The starting design is an 89-residue minibinder with no reliably modelled position on its target, a PqqD family protein from Mycoplasmatota (possibly a single domain of it). Every structure here, like every rise, fall or tie in binding, is a computational estimate rather than a measurement.

Target: MRIKEGYILKDVANQYVVVPIGNEAINFNGMLRLNKTAKLLFEALLEEQEIEDLILLLKENYDISEEDALRDVKDFLTVLESKNILL

Starting binder: GKEKAERIFIIFIEPFRRGGELKVRIIVELEGGKRIEIEEMVLEEVRDALEELFDENEEFFREFYDDKDEFIRELIELYEELLREIYNQ

Folding the sequences together gives this model.
């Protein structure tokens, strides 16, 4: 799974923000504000990832159980999918 | 050790139309699948709704913001900045 082309991650007013550009702005005409953890997952998904890769990424960067990491990753992916941001 | 993971925090800020008028929708994704939508018709009402949202979920938002005024100011500034970028092309 991977982020569609046409989304850029910016640091705006000390916040991480995802904005669509070009043709993708027709599909999604708003923005997402992400915290640090969500930004880490988003950046990884700029390249092809499996759920297991994202779980490992959280466990490598944070003191978090595998169960909690799975839940967090799943919730994050559900949000991205609801906005049709994933390929 | 490593620091604890911050909760995942996502806000959508998107324009929408109702009755031919351009309005603002703010959608906050909270833990446990809770989703709160703010669909006020004017910016002052959006500000008031943001204040109420912060007050009702203060412990959650203080994890990310120092105080309520910071929360409101930054979200309104961010929305205006991105609207300017999107619509001034």
């Amino acid at each position: 799974m991977r982020i569609k082309e046409g989304y850029i991650l910016k640091d705006v007013a000390n916040q991480y923000v995802v904005v669509p550009i070009g043709n993708e702005a027709i599909n999604f005409n708003g923005m997402l504000r992400l915290n640090k953890t969500a930004k880490l997952l988003f950046e990884a998904l700029l390249e092809e990832q499996e759920i297991e890769d994202l779980i490992l990424l959280l466990k490598e960067n944070y003191d978090i159980s595998e169960e909690d990491a799975l839940r967090d990753v799943k919730d994050f992916l559900t949000v991205l999918e609801s906005k049709n941001i994933l390929l | 050790g490593k620091e604890k993971a911050e909760r995942i925090f996502i806000i959508f800020i998107e324009p929408f139309r109702r009755g031919g008028e351009l309005k603002v929708r703010i959608i906050v994704e909270l833990e446990g699948g809770k989703r709160i939508e703010i669909e006020e018709m004017v910016l002052e009402e959006v500000r008031d709704a943001l204040e109420e949202l912060f007050d009702e979920n203060e412990e959650f938002f203080r994890e990310f913001y120092d105080d309520k005024d910071e929360f409101i100011r930054e979200l309104i500034e961010l929305y205006e900045e991105l609207l300017r970028e999107i619509y001034n092309q």

Substitutions are always in the binder, and each variant is compared with the incumbent, the best design up to that point.

## Variant 1: E3I

The predicted affinity of the E3I variant comes out behind the starting design. A charged loop residue becomes hydrophobic, but neither version settles on the target, so contacts cannot explain the drop.

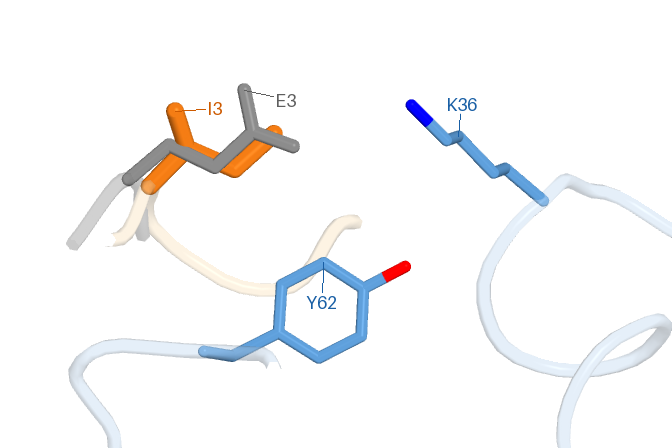
E3I near target K36 and Y62, with the old side chain gray, the new one orange and target residues blue. In every panel, a dashed line is a polar contact in that particular model; the description keeps to bonds found in a majority of the models.

## Variant 2: L82I

With L82I, predicted binding worsens. Isoleucine's β-branch generally suits helices less well than leucine, which may matter here in helix 3, but the placement remains uncertain.

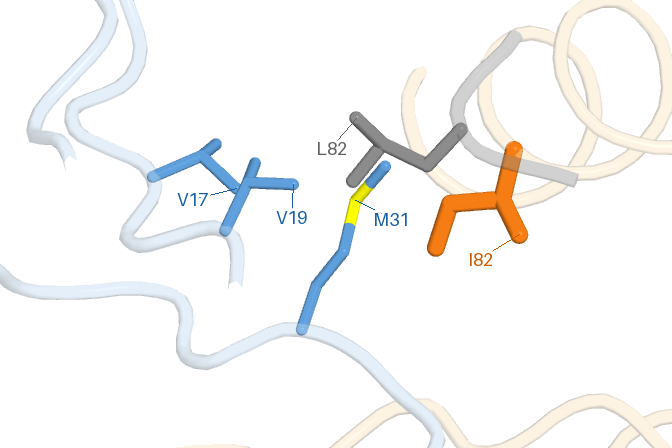
L82I with target V17, V19 and M31.

## Variant 3: E74Y+Y79H+E81N

Introduced into the incumbent, E74Y+Y79H+E81N produces a predicted loss in binding. Helix 3 gives up two negative charges and trades a tyrosine for histidine, still without a dependable binding mode to interpret.

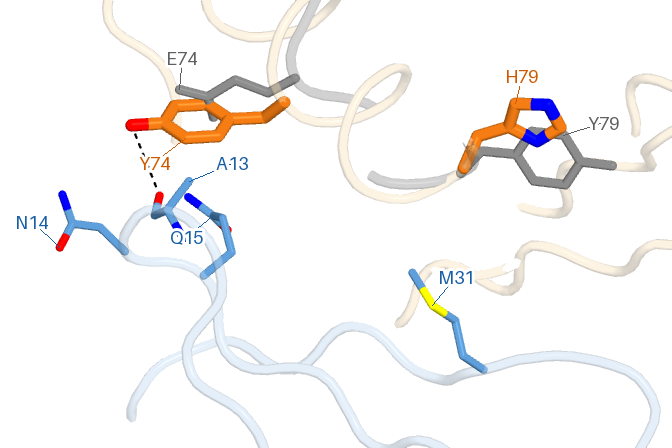
E74Y and Y79H with target A13, N14, Q15 and M31.

## Variant 4: I13Y+E14M+L82I

The I13Y+E14M+L82I variant falls behind in predicted affinity. Strand 1 gains an aromatic ring and loses a charge, and the binder remains unplaced. L82I is unfavorable alone, so the strand substitutions need not be responsible.

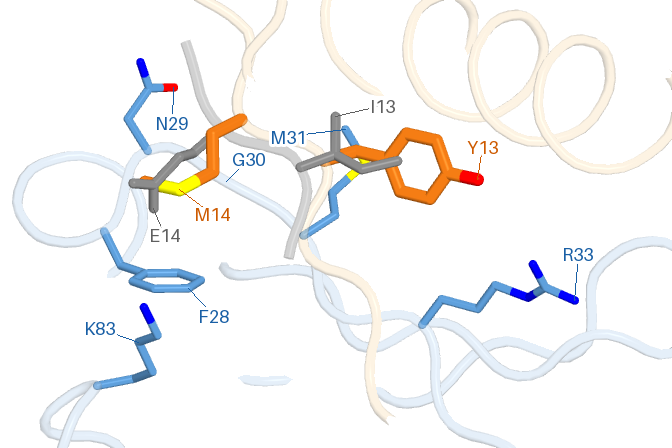
I13Y and E14M with target F28, N29, G30, M31, R33 and K83.

## Variant 5: I72V

For I72V, predicted binding improves greatly, and this becomes the incumbent. The binder now has a credible placement, yet V72 in helix 3 makes no consistent contact with the target. Removing one methylene presumably acts indirectly, perhaps through the binder's own packing.

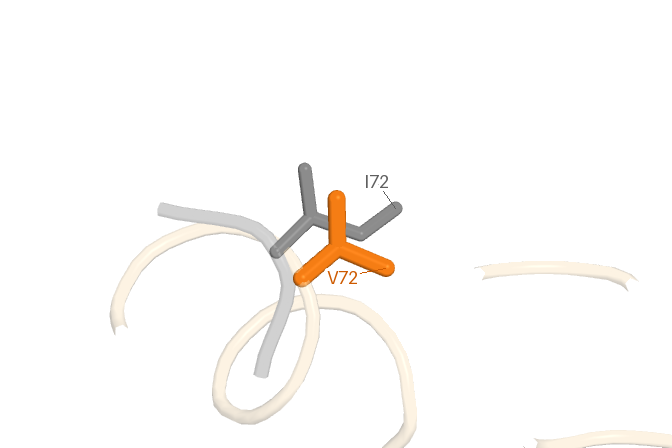
I72V, with no target residue close enough to draw.

## Variant 6: I8V+G32D+E85H

Added to the incumbent, I8V+G32D+E85H yields a predicted gain and is carried forward. In the loop before strand 1, V8 keeps isoleucine's contacts with target T37, D72 and F76 and adds A38. Positions 32 and 85 lose their faint contacts with target D75 and M31, respectively. Elsewhere, binder I10 meets target L32 and binder E74 hydrogen-bonds to target Q15. This variant alone cannot apportion the credit.

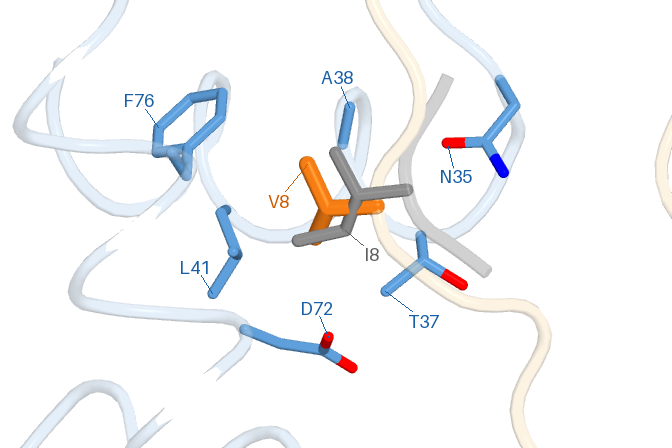
I8V with target N35, T37, A38, L41, D72 and F76.

## Variant 7: V8I

The V8I variant comes out far behind in predicted affinity. This reversal isolates position 8 and supports valine there. Isoleucine touches the same target residues, T37, A38, D72 and F76, but binder I10, Y65 and E74 lose packing against target L32, R33 and Q15, respectively. The likely reading is a tight site where extra bulk shifts the rest of the binder.

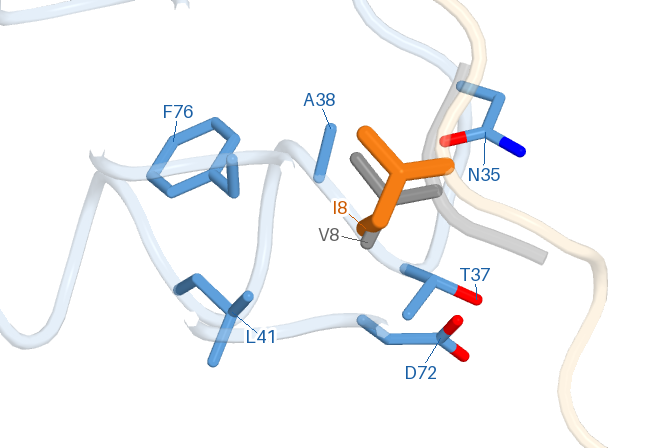
V8I with target T37, A38, D72 and F76.

## Variant 8: I13M

With I13M, predicted binding holds, and the incumbent stays. Either residue in strand 1 pairs its backbone with target M31, an interaction that needs no particular side chain, which probably explains the tolerance.

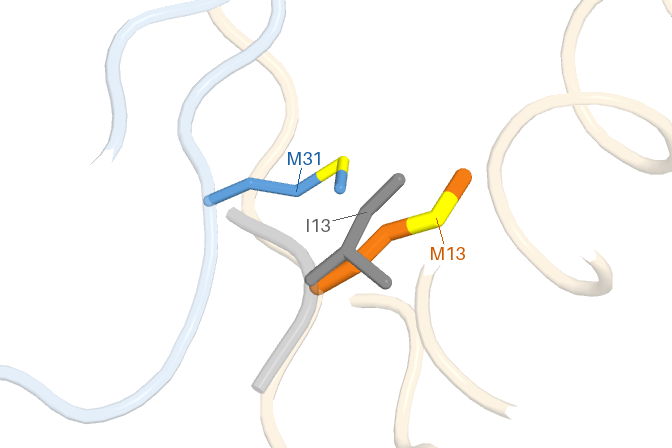
I13M with target M31.

## Variant 9: V8I+L82F+H85E

Introducing V8I+L82F+H85E produces a large predicted loss. In helix 3, F82 covers target G30 and M31 as leucine does, and E85 gains a salt bridge to target K10. I8 keeps valine's neighbors, but binder Y65 and E74 again lose their packing. V8I could account for the loss by itself, so the other two remain hard to judge.

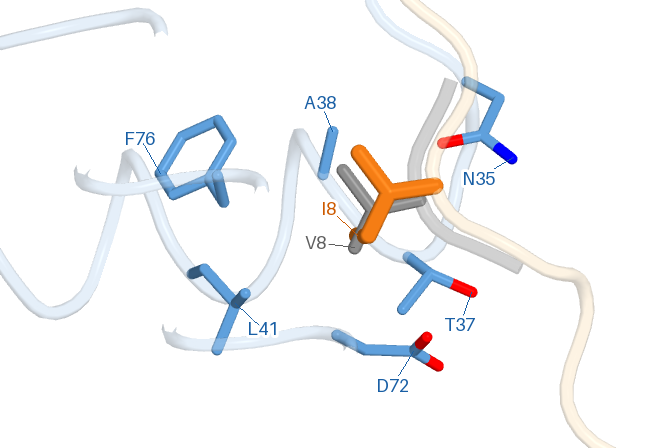
V8I with target N35, T37, A38, L41, D72 and F76.

## Variant 10: E3L+E14Y+L78M

Set against the incumbent, E3L+E14Y+L78M is far behind in predicted affinity, and the binder no longer has a clear placement. In the incumbent, E3 pairs its backbone with target D63, E14 forms a salt bridge with target K83, and L78 in helix 3 rests against target V12, Q15, V17 and R33. Tyrosine cannot make that salt bridge, and flexible methionine may fit the patch less snugly, but no single cause is isolated.

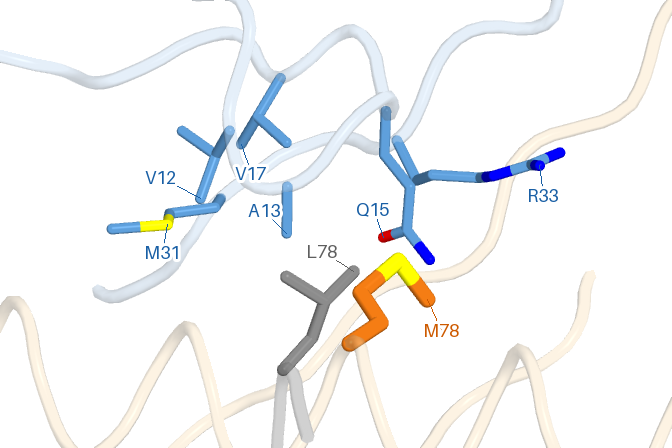
L78M with target V12, Q15, V17, M31 and R33.

## Variant 11: E29Y

For E29Y, predicted binding improves, giving a new incumbent. Glutamate in strand 2 only grazes target V79, whereas tyrosine lies against it, and an aromatic face plausibly suits that nonpolar helix residue better than a carboxylate. Binder F12 leaves V79 and gains target F28 and G30, while binder V8 adds a backbone hydrogen bond to target D72. The gain comes despite losing the salt bridge from binder E14 to target K83.

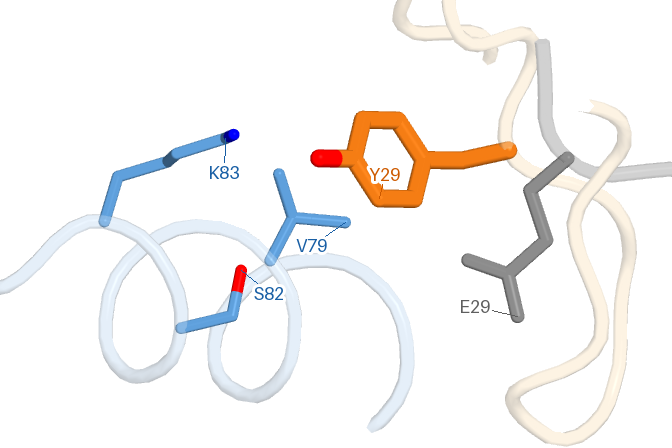
E29Y with target V79, S82 and K83.

## Variant 12: E14L+F64Y+L82K

In the incumbent, E14L+F64Y+L82K causes a large predicted loss and leaves the binding mode unresolved. Beforehand, E14 just brushes target N29 and G30, and F64 in helix 2 brushes target N35, while L82 sits firmly against target M31. Putting a charge on that hydrophobic contact is a reasonable suspect, though it is not tested alone.

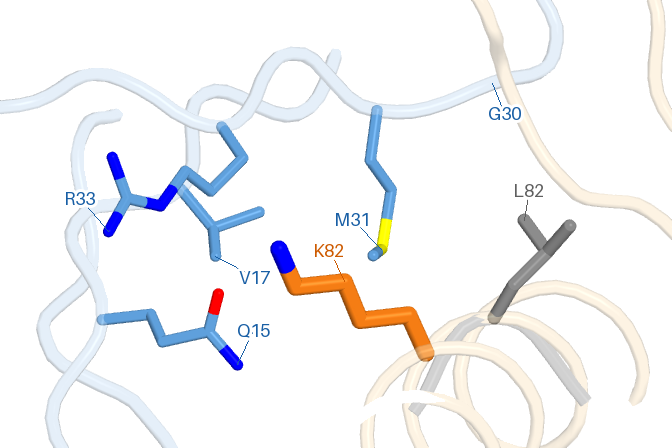
L82K, with the variant laid onto the earlier design's pose, near target V17, G30 and M31.

## Variant 13: R7L+I13A+P15A

The predicted affinity of R7L+I13A+P15A lands far behind. Loop residue 7 keeps its backbone hydrogen bond to target N35. A13 still pairs with target M31 but loses isoleucine's packing there, and A15, which has the amide hydrogen proline lacks, pairs with the backbone of target N29. Binder V8 and I10 both lose target A38. Lost packing may outweigh the longer strand pairing.

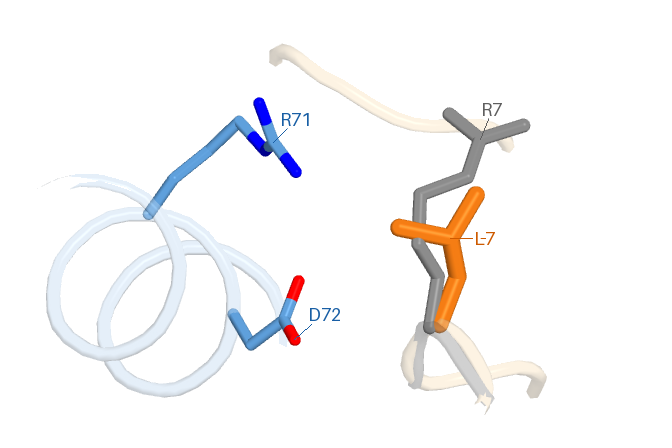
R7L with target R71 and D72.

## Variant 14: E6N+P15A+E74N

With E6N+P15A+E74N, predicted binding improves, and all three are kept. Loop residue 6 retains its backbone hydrogen bond to target T37 but loses a bond to N35. A15 makes lighter contact with target N29 than proline does. N74 keeps the backbone bond to target Q15 but gives up the salt bridge to R33. These contacts only thin out, so they do not explain the gain.

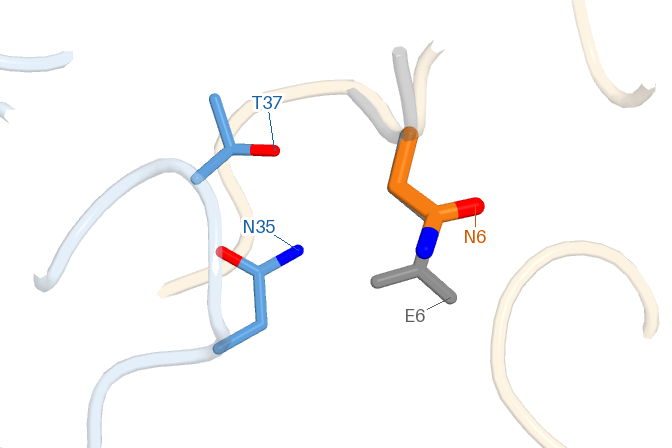
E6N with target N35 and T37.

## Variant 15: I10V+F12L+I13M

Introducing I10V+F12L+I13M makes essentially no net change in predicted binding, so the incumbent stands. V10 keeps target L34 and F76, loses A38 and V79, and adds L32. L12 keeps target F28, L32 and K83 but loses G30 and M31. M13 preserves the backbone pairing with target M31, without the packing. Binder E14 regains its salt bridge to target K83, which may compensate. Strand 1 seems to accept these conservative hydrophobic swaps.

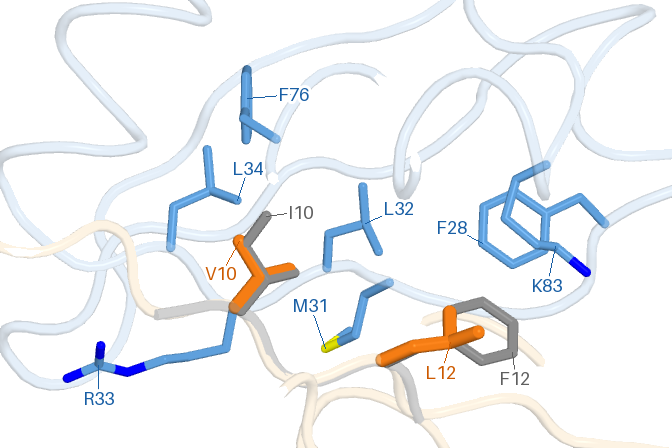
I10V and F12L with target F28, L32, L34, F76 and K83.

## Variant 16: Y29W

The Y29W variant trails the incumbent in predicted affinity. Tryptophan keeps target V79 and reaches K83 as well, so the contacts offer no obvious reason. Since tyrosine also beats glutamate, the site may prefer a ring of moderate size.

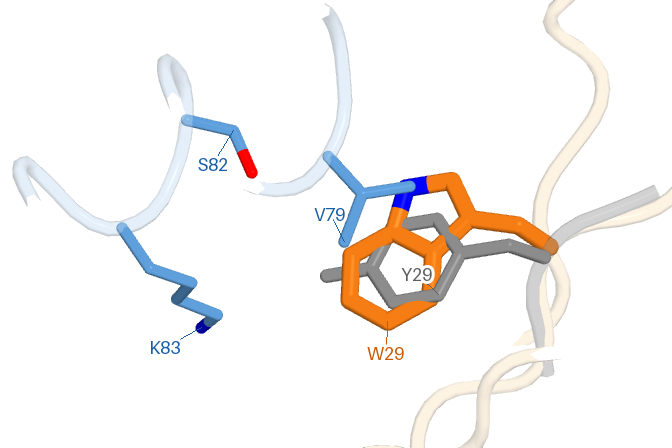
Y29W with target V79, S82 and K83.

## Variant 17: F9Q

For F9Q, predicted binding worsens sharply. Glutamine in strand 1 keeps the backbone bonds and packing with target N35, and adds a hydrogen bond to target R33. However, binder A5 loses target I64 and binder I10 loses target A38. The phenyl ring may hold this segment in position in a way a flexible polar chain cannot.

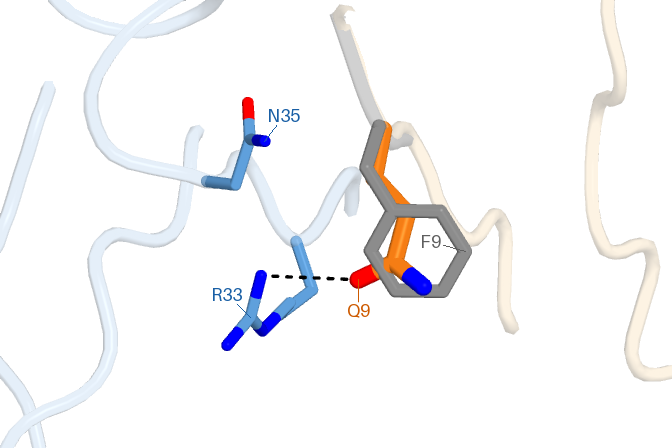
F9Q with target R33 and N35.

## Variant 18: F9G+D32S+F64Y

Placed in the incumbent, F9G+D32S+F64Y produces a large predicted loss. G9 keeps the backbone bonds to target N35 but has no side chain to pack there, and binder I10 again loses target A38. S32 retains the backbone bond that aspartate now makes to target D75, without the like-charge pairing, and Y64 makes fuller contact with target N35. Given F9Q, the missing ring is the likeliest cause.

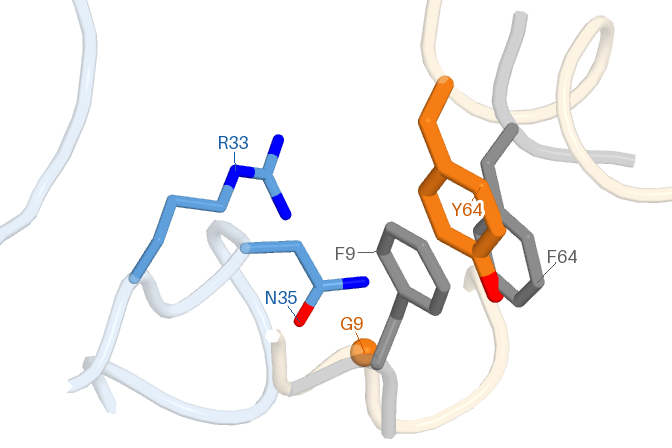
F9G and F64Y with target R33 and N35.

## Variant 19: F12Y+E14D+L30P

The F12Y+E14D+L30P variant comes out behind in predicted affinity. Y12 keeps target F28, G30, L32 and K83 but loses M31. Positions 14 and 30 remain at the fringe, near target N29 and D75, respectively. Binder D32 loses its backbone bond to target D75, and binder I10 trades target A38 for L32. Proline may distort strand 2, or the new hydroxyl may suit its largely nonpolar surroundings poorly.

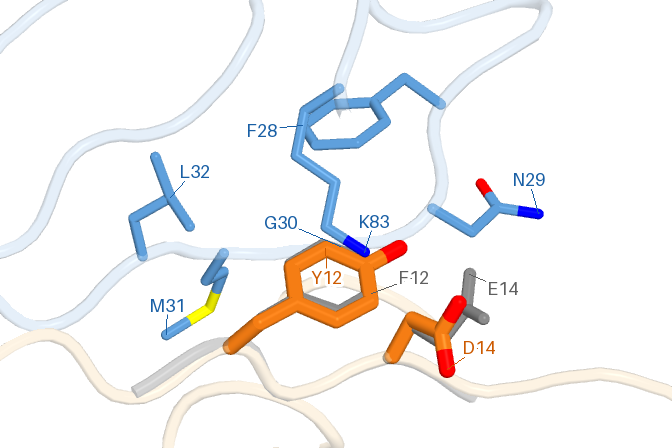
F12Y and E14D with target F28, N29, G30, M31, L32 and K83.

## What this target wants

The best design is variant 14, which carries E6N+I8V+P15A+E29Y+G32D+I72V+E74N+E85H. It has a confidently modelled interface and is predicted to bind far better than the start.

Final binder: GKEKANRVFIIFIEAFRRGGELKVRIIVYLEDGKRIEIEEMVLEEVRDALEELFDENEEFFREFYDDKDEFVRNLIELYEELLRHIYNQ

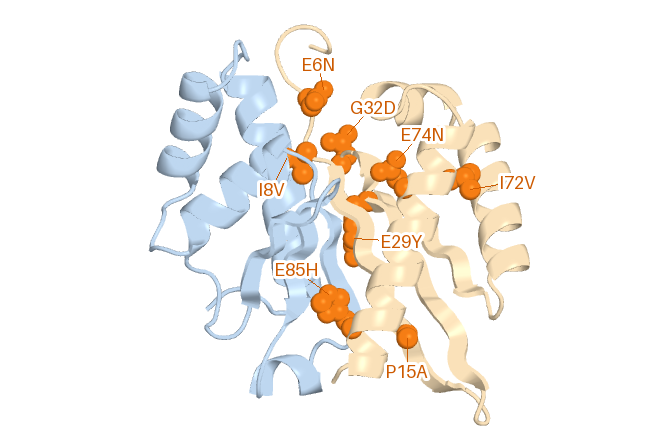
The final complex, with the target pale blue, the binder pale orange and side chains that differ from the start as orange spheres.

The predictions favor a binder that extends the target's sheet, with F9, I11 and I13 pairing their backbones with target N35, R33 and M31. Along that strand, they favor phenylalanine at 9 and hydrophobic side chains at 10 and 12, facing target L34 and F76, and F28 and L32, respectively. Methionine is tolerated at 13.

On the target's helical side, the models prefer a compact valine at binder position 8 against target D72 and F76, and tyrosine at 29 against target V79. On the sheet, binder L78 and L82 give nonpolar cover to target M31, flanked by a salt bridge from binder E81 to target K10. Away from the interface, valine at 72 is strongly favored.

The predictions argue against extra bulk at 8 or 29 and against losing the ring at 9. Evidence from combined substitutions also cautions against a charge at 82 or proline at 30. An added hydrogen bond or salt bridge does not reliably raise predicted affinity when the surrounding packing slips.